The target is riboflavin synthase from Alphaproteobacteria.

Target sequence: MFSGIVTNLGKLTFFDKLKKVIAINSNLKNVNLGDSISCNGICLTVSKKENKTLFFNVSEETVSKTNLSKSTINDIINLEKSLKSGDEISGHLVFGHVDGISKVIKINNLGNSYEVLFETTKNISKFLIEKCSICLDGVSLTVNYVKKNNFKISIIPYTWKNTTFQNLKIGSTLNTEVDMLARYVFKALNK

Starting nanobody, numbered sequentially along the chain: EVQLVESGGGLVQAGGSLRLSCAASGFTTLNYIATWYRQAPGKEREWVAAIFPDGVTDYADSVKGRFTISRDNSKNTVYLQMNSLKPEDTAVYYCNVLDPIGPGRYRVYWGQGTQVTVSS

Predicted complex (target, then binder):
Amino acid sequence: MFSGIVTNLGKLTFFDKLKKVIAINSNLKNVNLGDSISCNGICLTVSKKENKTLFFNVSEETVSKTNLSKSTINDIINLEKSLKSGDEISGHLVFGHVDGISKVIKINNLGNSYEVLFETTKNISKFLIEKCSICLDGVSLTVNYVKKNNFKISIIPYTWKNTTFQNLKIGSTLNTEVDMLARYVFKALNK
Amino acid sequence: EVQLVESGGGLVQAGGSLRLSCAASGFTTLNYIATWYRQAPGKEREWVAAIFPDGVTDYADSVKGRFTISRDNSKNTVYLQMNSLKPEDTAVYYCNVLDPIGPGRYRVYWGQGTQVTVSS
């Protein structure tokens, strides 16, 4: 369980596609074996730790359903440690189970914010409405606009500079998780 | 003093059934959202099911139609009925509660987990 508040950036230093192991180097502290870490919004479990390097086993399903399939060594990764019992959720409810991919189709720098237009799939867009929460590469954000399979977000400079969002380009693919409360509202209205 | 205690795990043959229980204590209201997660050895922890205070439920595609989440408010207990079990359902199952502490604000709690093993 995560809040979608990125606390650290990591670097992908190793990816064995045959053994399905990745390694991420970062300054993330107080991490133990068996801890759950959000890695670009993917909930992964620490299998091994060497100094500042954390190792994770990844499933074939995780690789195929996420942007990890296109990841290369030295890619920057958004990191968040799992919430513990008694912790408050400060973003929104993030499970770390990626629902699919959204692709950047337009970026506008408006000075005091970045406006990004995404294309996604119907399985994701059906849960999106204006002002709802969404998790993109592990970052909790608010949807400003929805039309068919397109949605738009506004990103403040702090979030842009302190996450992988600073490296977004047209065609970038982001791991996408819909808000559990949006799923709840959708099911409640379509009973 | 909030506590979540899972029970009902065990060894079962493929095609069989188990009912997991999560006894919740120390909550002042019944307005919490309850969820089940599972984690197989060497795999990521995955969400399984959720139940909201009004009884609305949601399920992961991998368990839809086979698993049923429910709650008994008189016992402050959440259940996971697991039918038509498969070897791939083998995991430690965790109870999770999202306790509302204000508008749009939640506090998270985890149980310690219960082992489910499905033999072929």

All structures and binding outcomes here are computed predictions, and none has been measured.

## Step 1: L98

Does L98->D, in the binder's CDR3, leave predicted binding better or worse than in the starting design?

Worse. L98 rests against the target's M1 and L93, and with aspartate the model cannot place the binder reliably. Burying a charge among these nonpolar side chains is probably costly. The start remains the working design.

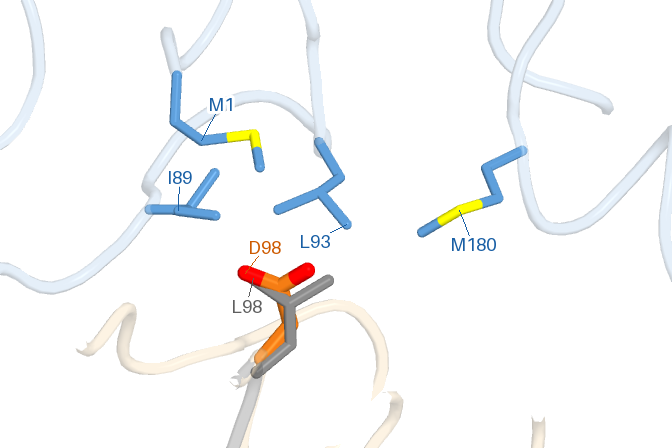
L98->D near the target's M1, I89, L93 and M180, with the old side chain gray, the new one orange and target residues blue. Here and below, any dashes link polar atoms that lie close in one sampled model; the text counts only contacts that most of the models share.

## Step 2: Y109

What does Y109->W, in CDR3, do to predicted binding?

It improves it. Both rings lie against S85 and G86 in a target loop. The partners are unchanged, but the broader tryptophan may cover this exposed stretch of backbone more fully. W109 joins the working design.

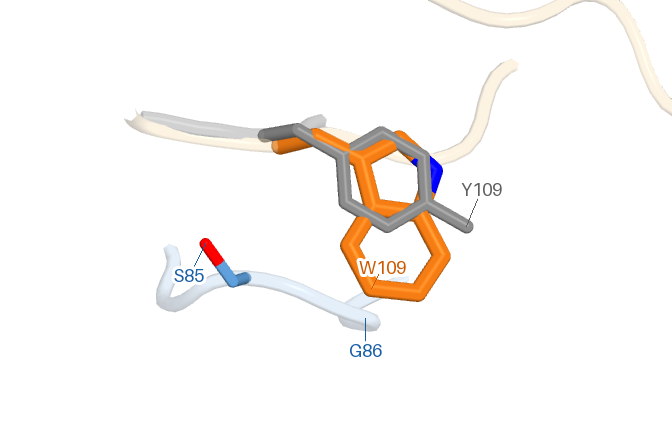
Y109->W beside the target's S85 and G86.

## Step 3: A50 and Y106

Does modelled binding survive A50->I in CDR2 together with Y106->N in CDR3?

No, it weakens greatly, and no convincing complex emerges. A50 touches the target's M180, while Y106 leans on the target's I89 and shares a backbone hydrogen bond with it. Isoleucine might crowd the first site, or asparagine might offer too little nonpolar surface at the second. The blame cannot be divided, and neither replacement is kept.

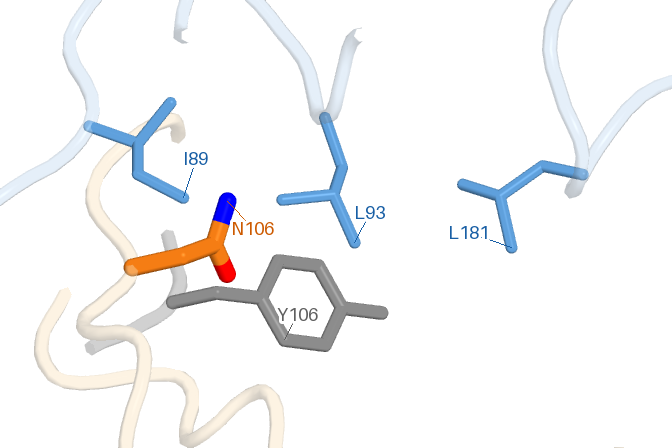
Y106->N near the target's I89, L93 and L181.

## Step 4: Y106

Is Y106->W expected to improve recognition of the target?

Yes. Tryptophan keeps the backbone hydrogen bond and side-chain contact with the target's I89, and also reaches L93 and L181. Nearby, the binder's L98 picks up the target's F95 as the binder's Y37 loses it. The larger ring probably fills this hydrophobic patch better, and W106 is carried forward.

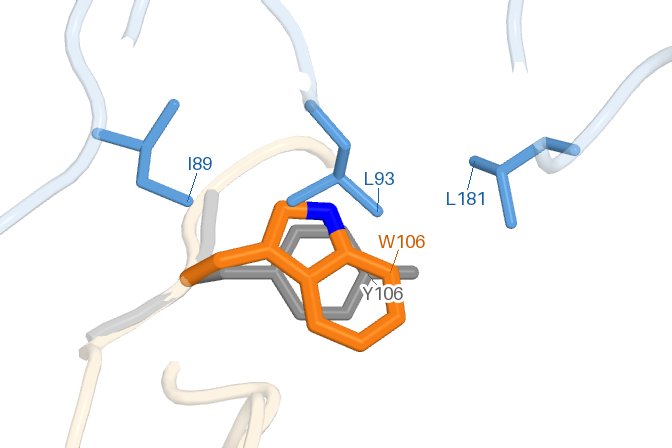
Y106->W among the target's I89, L93 and L181.

## Step 5: R107

Is predicted binding better or worse with R107->L in CDR3?

Neither; it looks about equal. Arginine touches the target's G86 and hydrogen-bonds to its backbone, whereas leucine settles against E88. The binder's I101 loses the target's E88, and W106 loses L181. The changes may offset one another, or the arginine's bond may add little. The working design keeps R107.

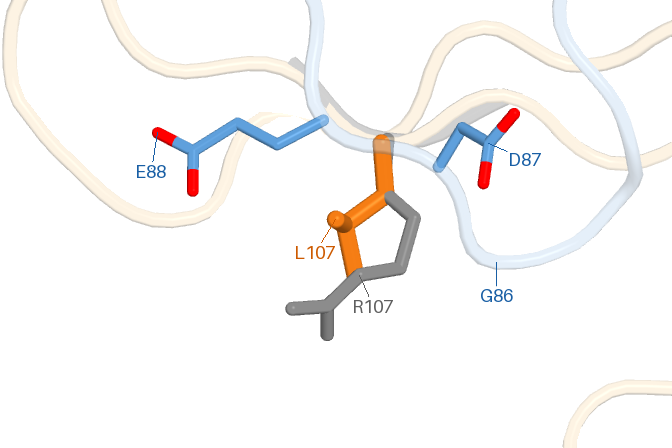
R107->L near the target's G86, D87 and E88.

## Step 6: D54 and I101

How do D54->F in CDR2 and I101->V in CDR3 affect computed binding?

They impair it severely, leaving the binder's position uncertain. D54 touches and hydrogen-bonds to Y184 on a target helix, and I101 contacts the target's E88. Phenylalanine cannot form that bond, and valine has a shorter reach. Either could matter, and both are discarded.

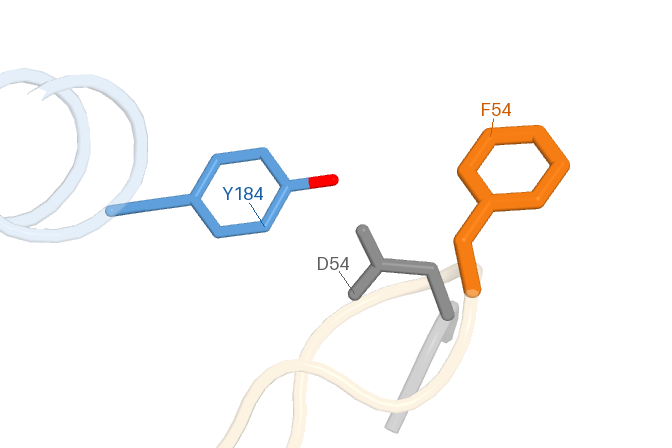
D54->F beside the target's Y184.

## Step 7: D58

Does predicted binding come through D58->S, in CDR2, intact?

No, it weakens sharply. In the working design, D58 forms salt bridges with the target's R183 and K187. With serine, short and neutral, the model finds no dependable arrangement. This basic side of the helix appears to need an acidic partner, so D58 stays.

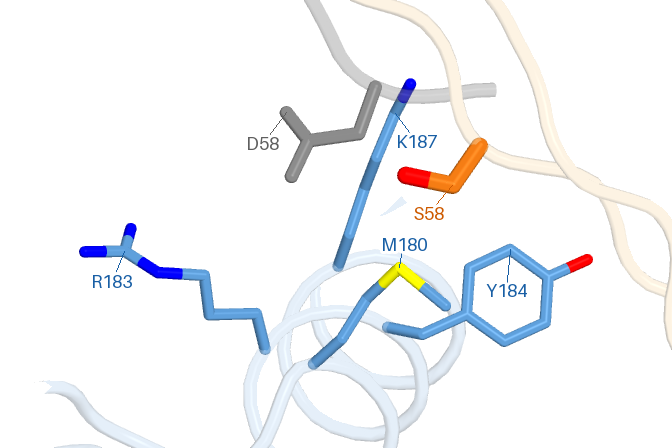
D58->S near the target's M180, R183, Y184 and K187.

## Step 8: V56

Does V56->E, in CDR2, give better modelled recognition?

No, recognition is predicted to be much worse. Glutamate touches the target's Y184 as valine does, but gains no salt bridge, although the target's K187 is close. The binder also loses packing between D58 and the target's K187, packing between V108 and the target's I89, and a hydrogen bond from E44 to the target's S59 backbone. An extra acid between the binder's D54 and D58 may unsettle the fit. V56 is retained.

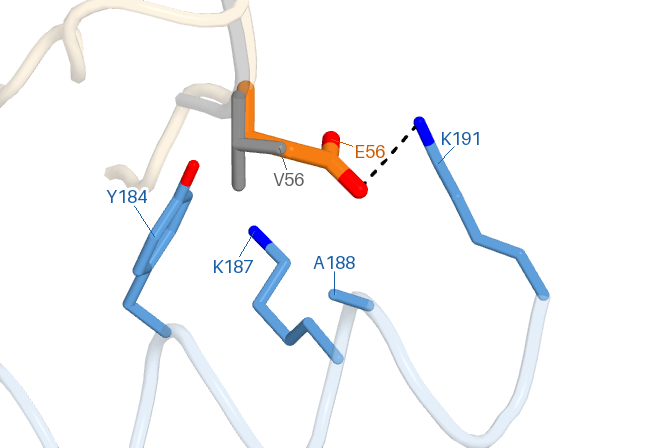
V56->E near the target's Y184, K187, A188 and K191.

## Step 9: D54 and L98

Do D54->N and L98->I together leave predicted binding better or worse than in the working design?

Worse. Asparagine preserves the hydrogen bond and contact with the target's Y184, and isoleucine still meets the target's M1, L93 and F95. The binder's V56 even gains contact with the target's K187. The contacts therefore do not explain the decline, which could come from either replacement. Both are set aside.

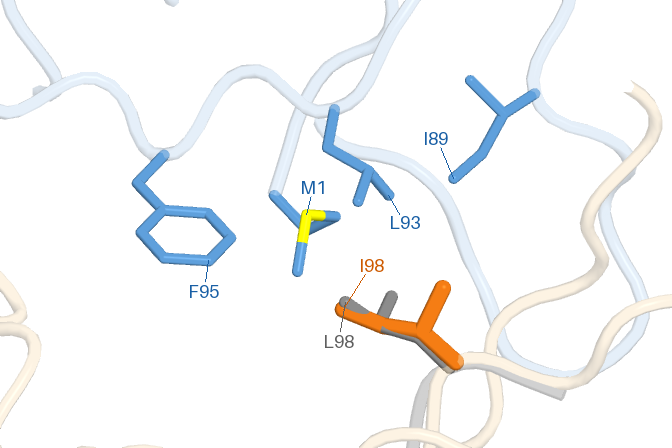
L98->I among the target's M1, I89, L93 and F95.

## Step 10: L30

What effect does L30->D, in CDR1, have on expected binding?

Essentially none. Neither side chain makes lasting contact with the target, which probably explains why even a new charge is tolerated. The working design is unchanged.

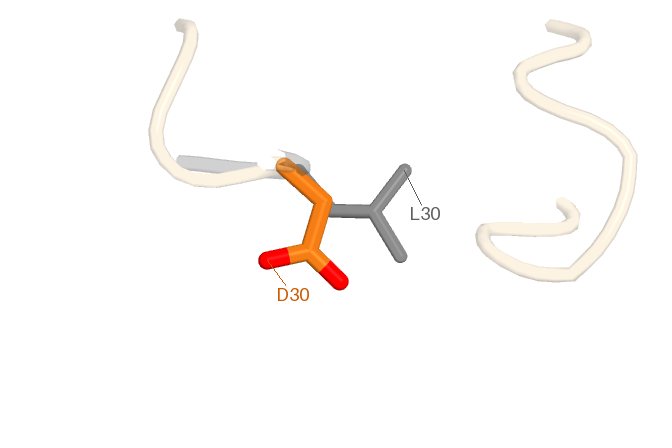
L30->D, with no target residue close enough to be drawn.

## Step 11: F52

Does computed binding hold up under F52->I in CDR2?

No, it falls steeply. Phenylalanine spans the target's M180 and Y184, but isoleucine reaches only Y184. Although the binder's A50 now touches that tyrosine, D54 loses both its hydrogen bond and its packing there, and E44 loses its bond to the target's S59 backbone. The flat ring seems to seat CDR2 on the helix in a way that a smaller, branched group cannot. F52 stays.

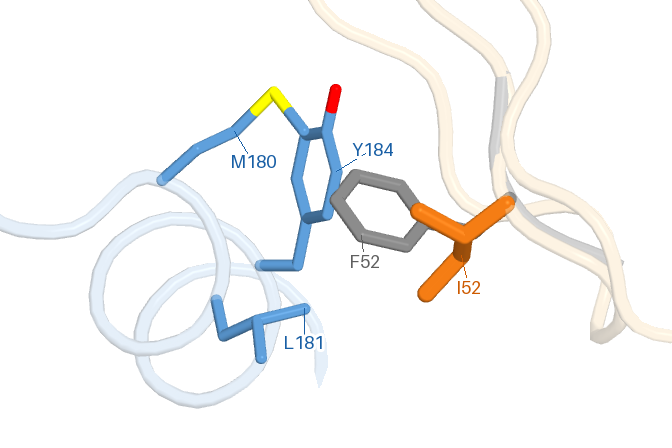
F52->I beside the target's M180, L181 and Y184.

## Step 12: V56 and D58

Are V56->I and D58->E together predicted to improve recognition?

Yes, by a large margin. Isoleucine extends the contact at 56 from the target's Y184 to K187 and A188. Glutamate keeps the salt bridge and packing with K187, gives up the bridge to R183, and lies against M180 and R183. The binder's F52 also reaches the target's L181. Each replacement adds a carbon while preserving its chemistry, which plausibly gives a closer fit along the helix. The credit belongs to the pair, and both enter the working design.

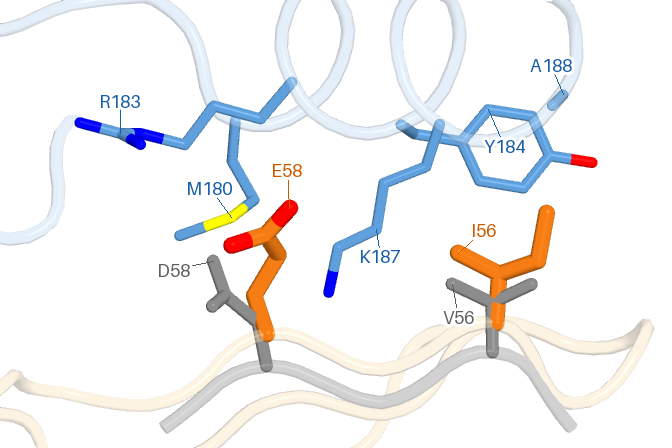
D58->E and V56->I along the target's M180, R183, Y184, K187 and A188.

## Step 13: L98

In this updated working design, does L98->D make predicted binding better or worse?

Much worse. Leucine here contacts the target's M1, L93 and F95, and aspartate again yields no trustworthy complex. The gains elsewhere do not appear to pay for a charge in this hydrophobic cluster. L98 is kept.

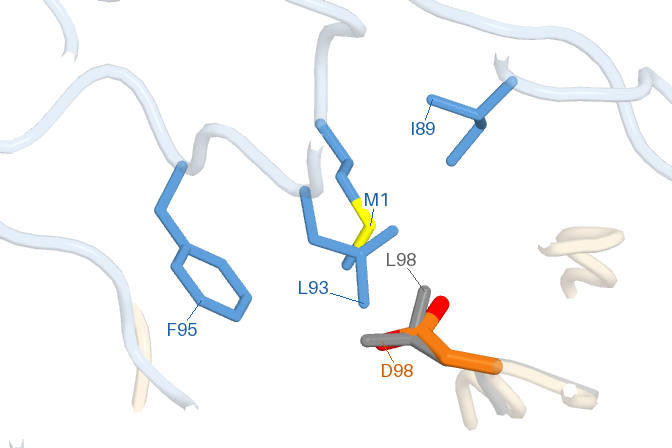
L98->D among the target's M1, I89, L93 and F95.

## Step 14: F52

How does F52->S affect modelled binding?

It impairs it greatly. The ring covers the target's M180, L181 and Y184, while serine holds on to nothing consistently. Other contacts shift: the binder's E58, for example, meets the target's Y184, but T35 loses its packing on the target's F95 and Y37 its hydrogen bond to that residue's backbone. As with isoleucine, removing the ring seems to disturb the wider interface. F52 remains.

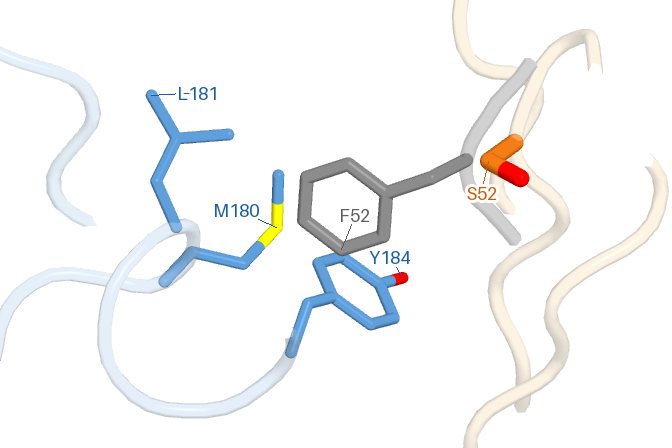
F52->S beside the target's M180, L181 and Y184.

## Step 15: R105

Does predicted binding survive R105->F, in CDR3, intact?

No, it weakens. Arginine's salt bridge with the target's E88 gives way to phenylalanine resting on S90. The binder gains a backbone hydrogen bond between G104 and the target's G91, and R107 meets the target's E88, but W106 loses packing on the target's I89 and W110 on M1. The new contacts apparently fail to make up for these losses, so R105 stays.

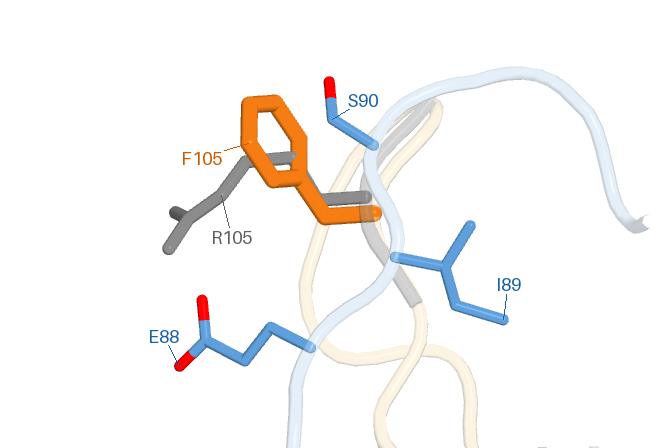
R105->F near the target's E88, I89 and S90.

## What the predictions favor

The best design is the one from step 12. It carries V56->I, D58->E, Y106->W and Y109->W, and is predicted to bind far better than the start, with a confidently modelled interface.

Final sequence: EVQLVESGGGLVQAGGSLRLSCAASGFTTLNYIATWYRQAPGKEREWVAAIFPDGITEYADSVKGRFTISRDNSKNTVYLQMNSLKPEDTAVYYCNVLDPIGPGRWRVWWGQGTQVTVSS

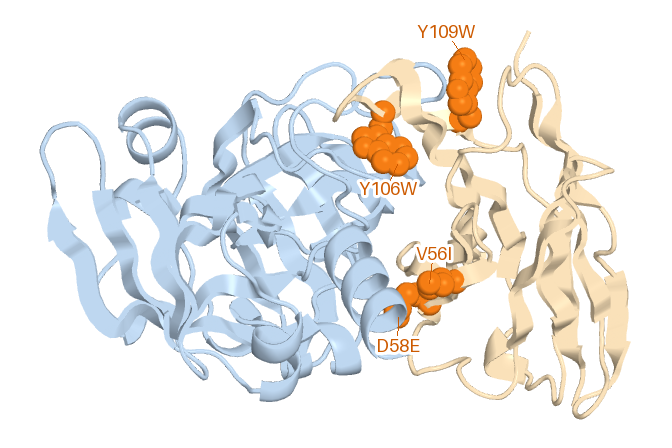
The whole final complex, with the target pale blue, the binder pale orange and side chains that differ from the start as orange spheres.

Against the target helix from M180 to A188, the predictions favor an aromatic ring at binder position 52, a nonpolar side chain at 56 and an acid at 58 facing the target's K187. F52, I56 and E58 are the best combination tried. The binder's D54 hydrogen-bonds to the target's Y184, though its contribution is never isolated.

In CDR3, they favor leucine at 98 against the target's M1, L93 and F95, tryptophan at 106 against I89 and L93, tryptophan at 109 over S85 and G86, and arginine at 105 opposite E88. Backbone hydrogen bonds from the binder's 106 and 108 hold this loop to the target. The framework residues Y37, Q39, E44, W47 and W110 also make contacts but are untested.

Positions 30 and 107 tolerate the replacements tried. The changes to avoid, according to the models, are an acid at 56 or 98, a smaller side chain at 52, and loss of the charge at 58 or 105.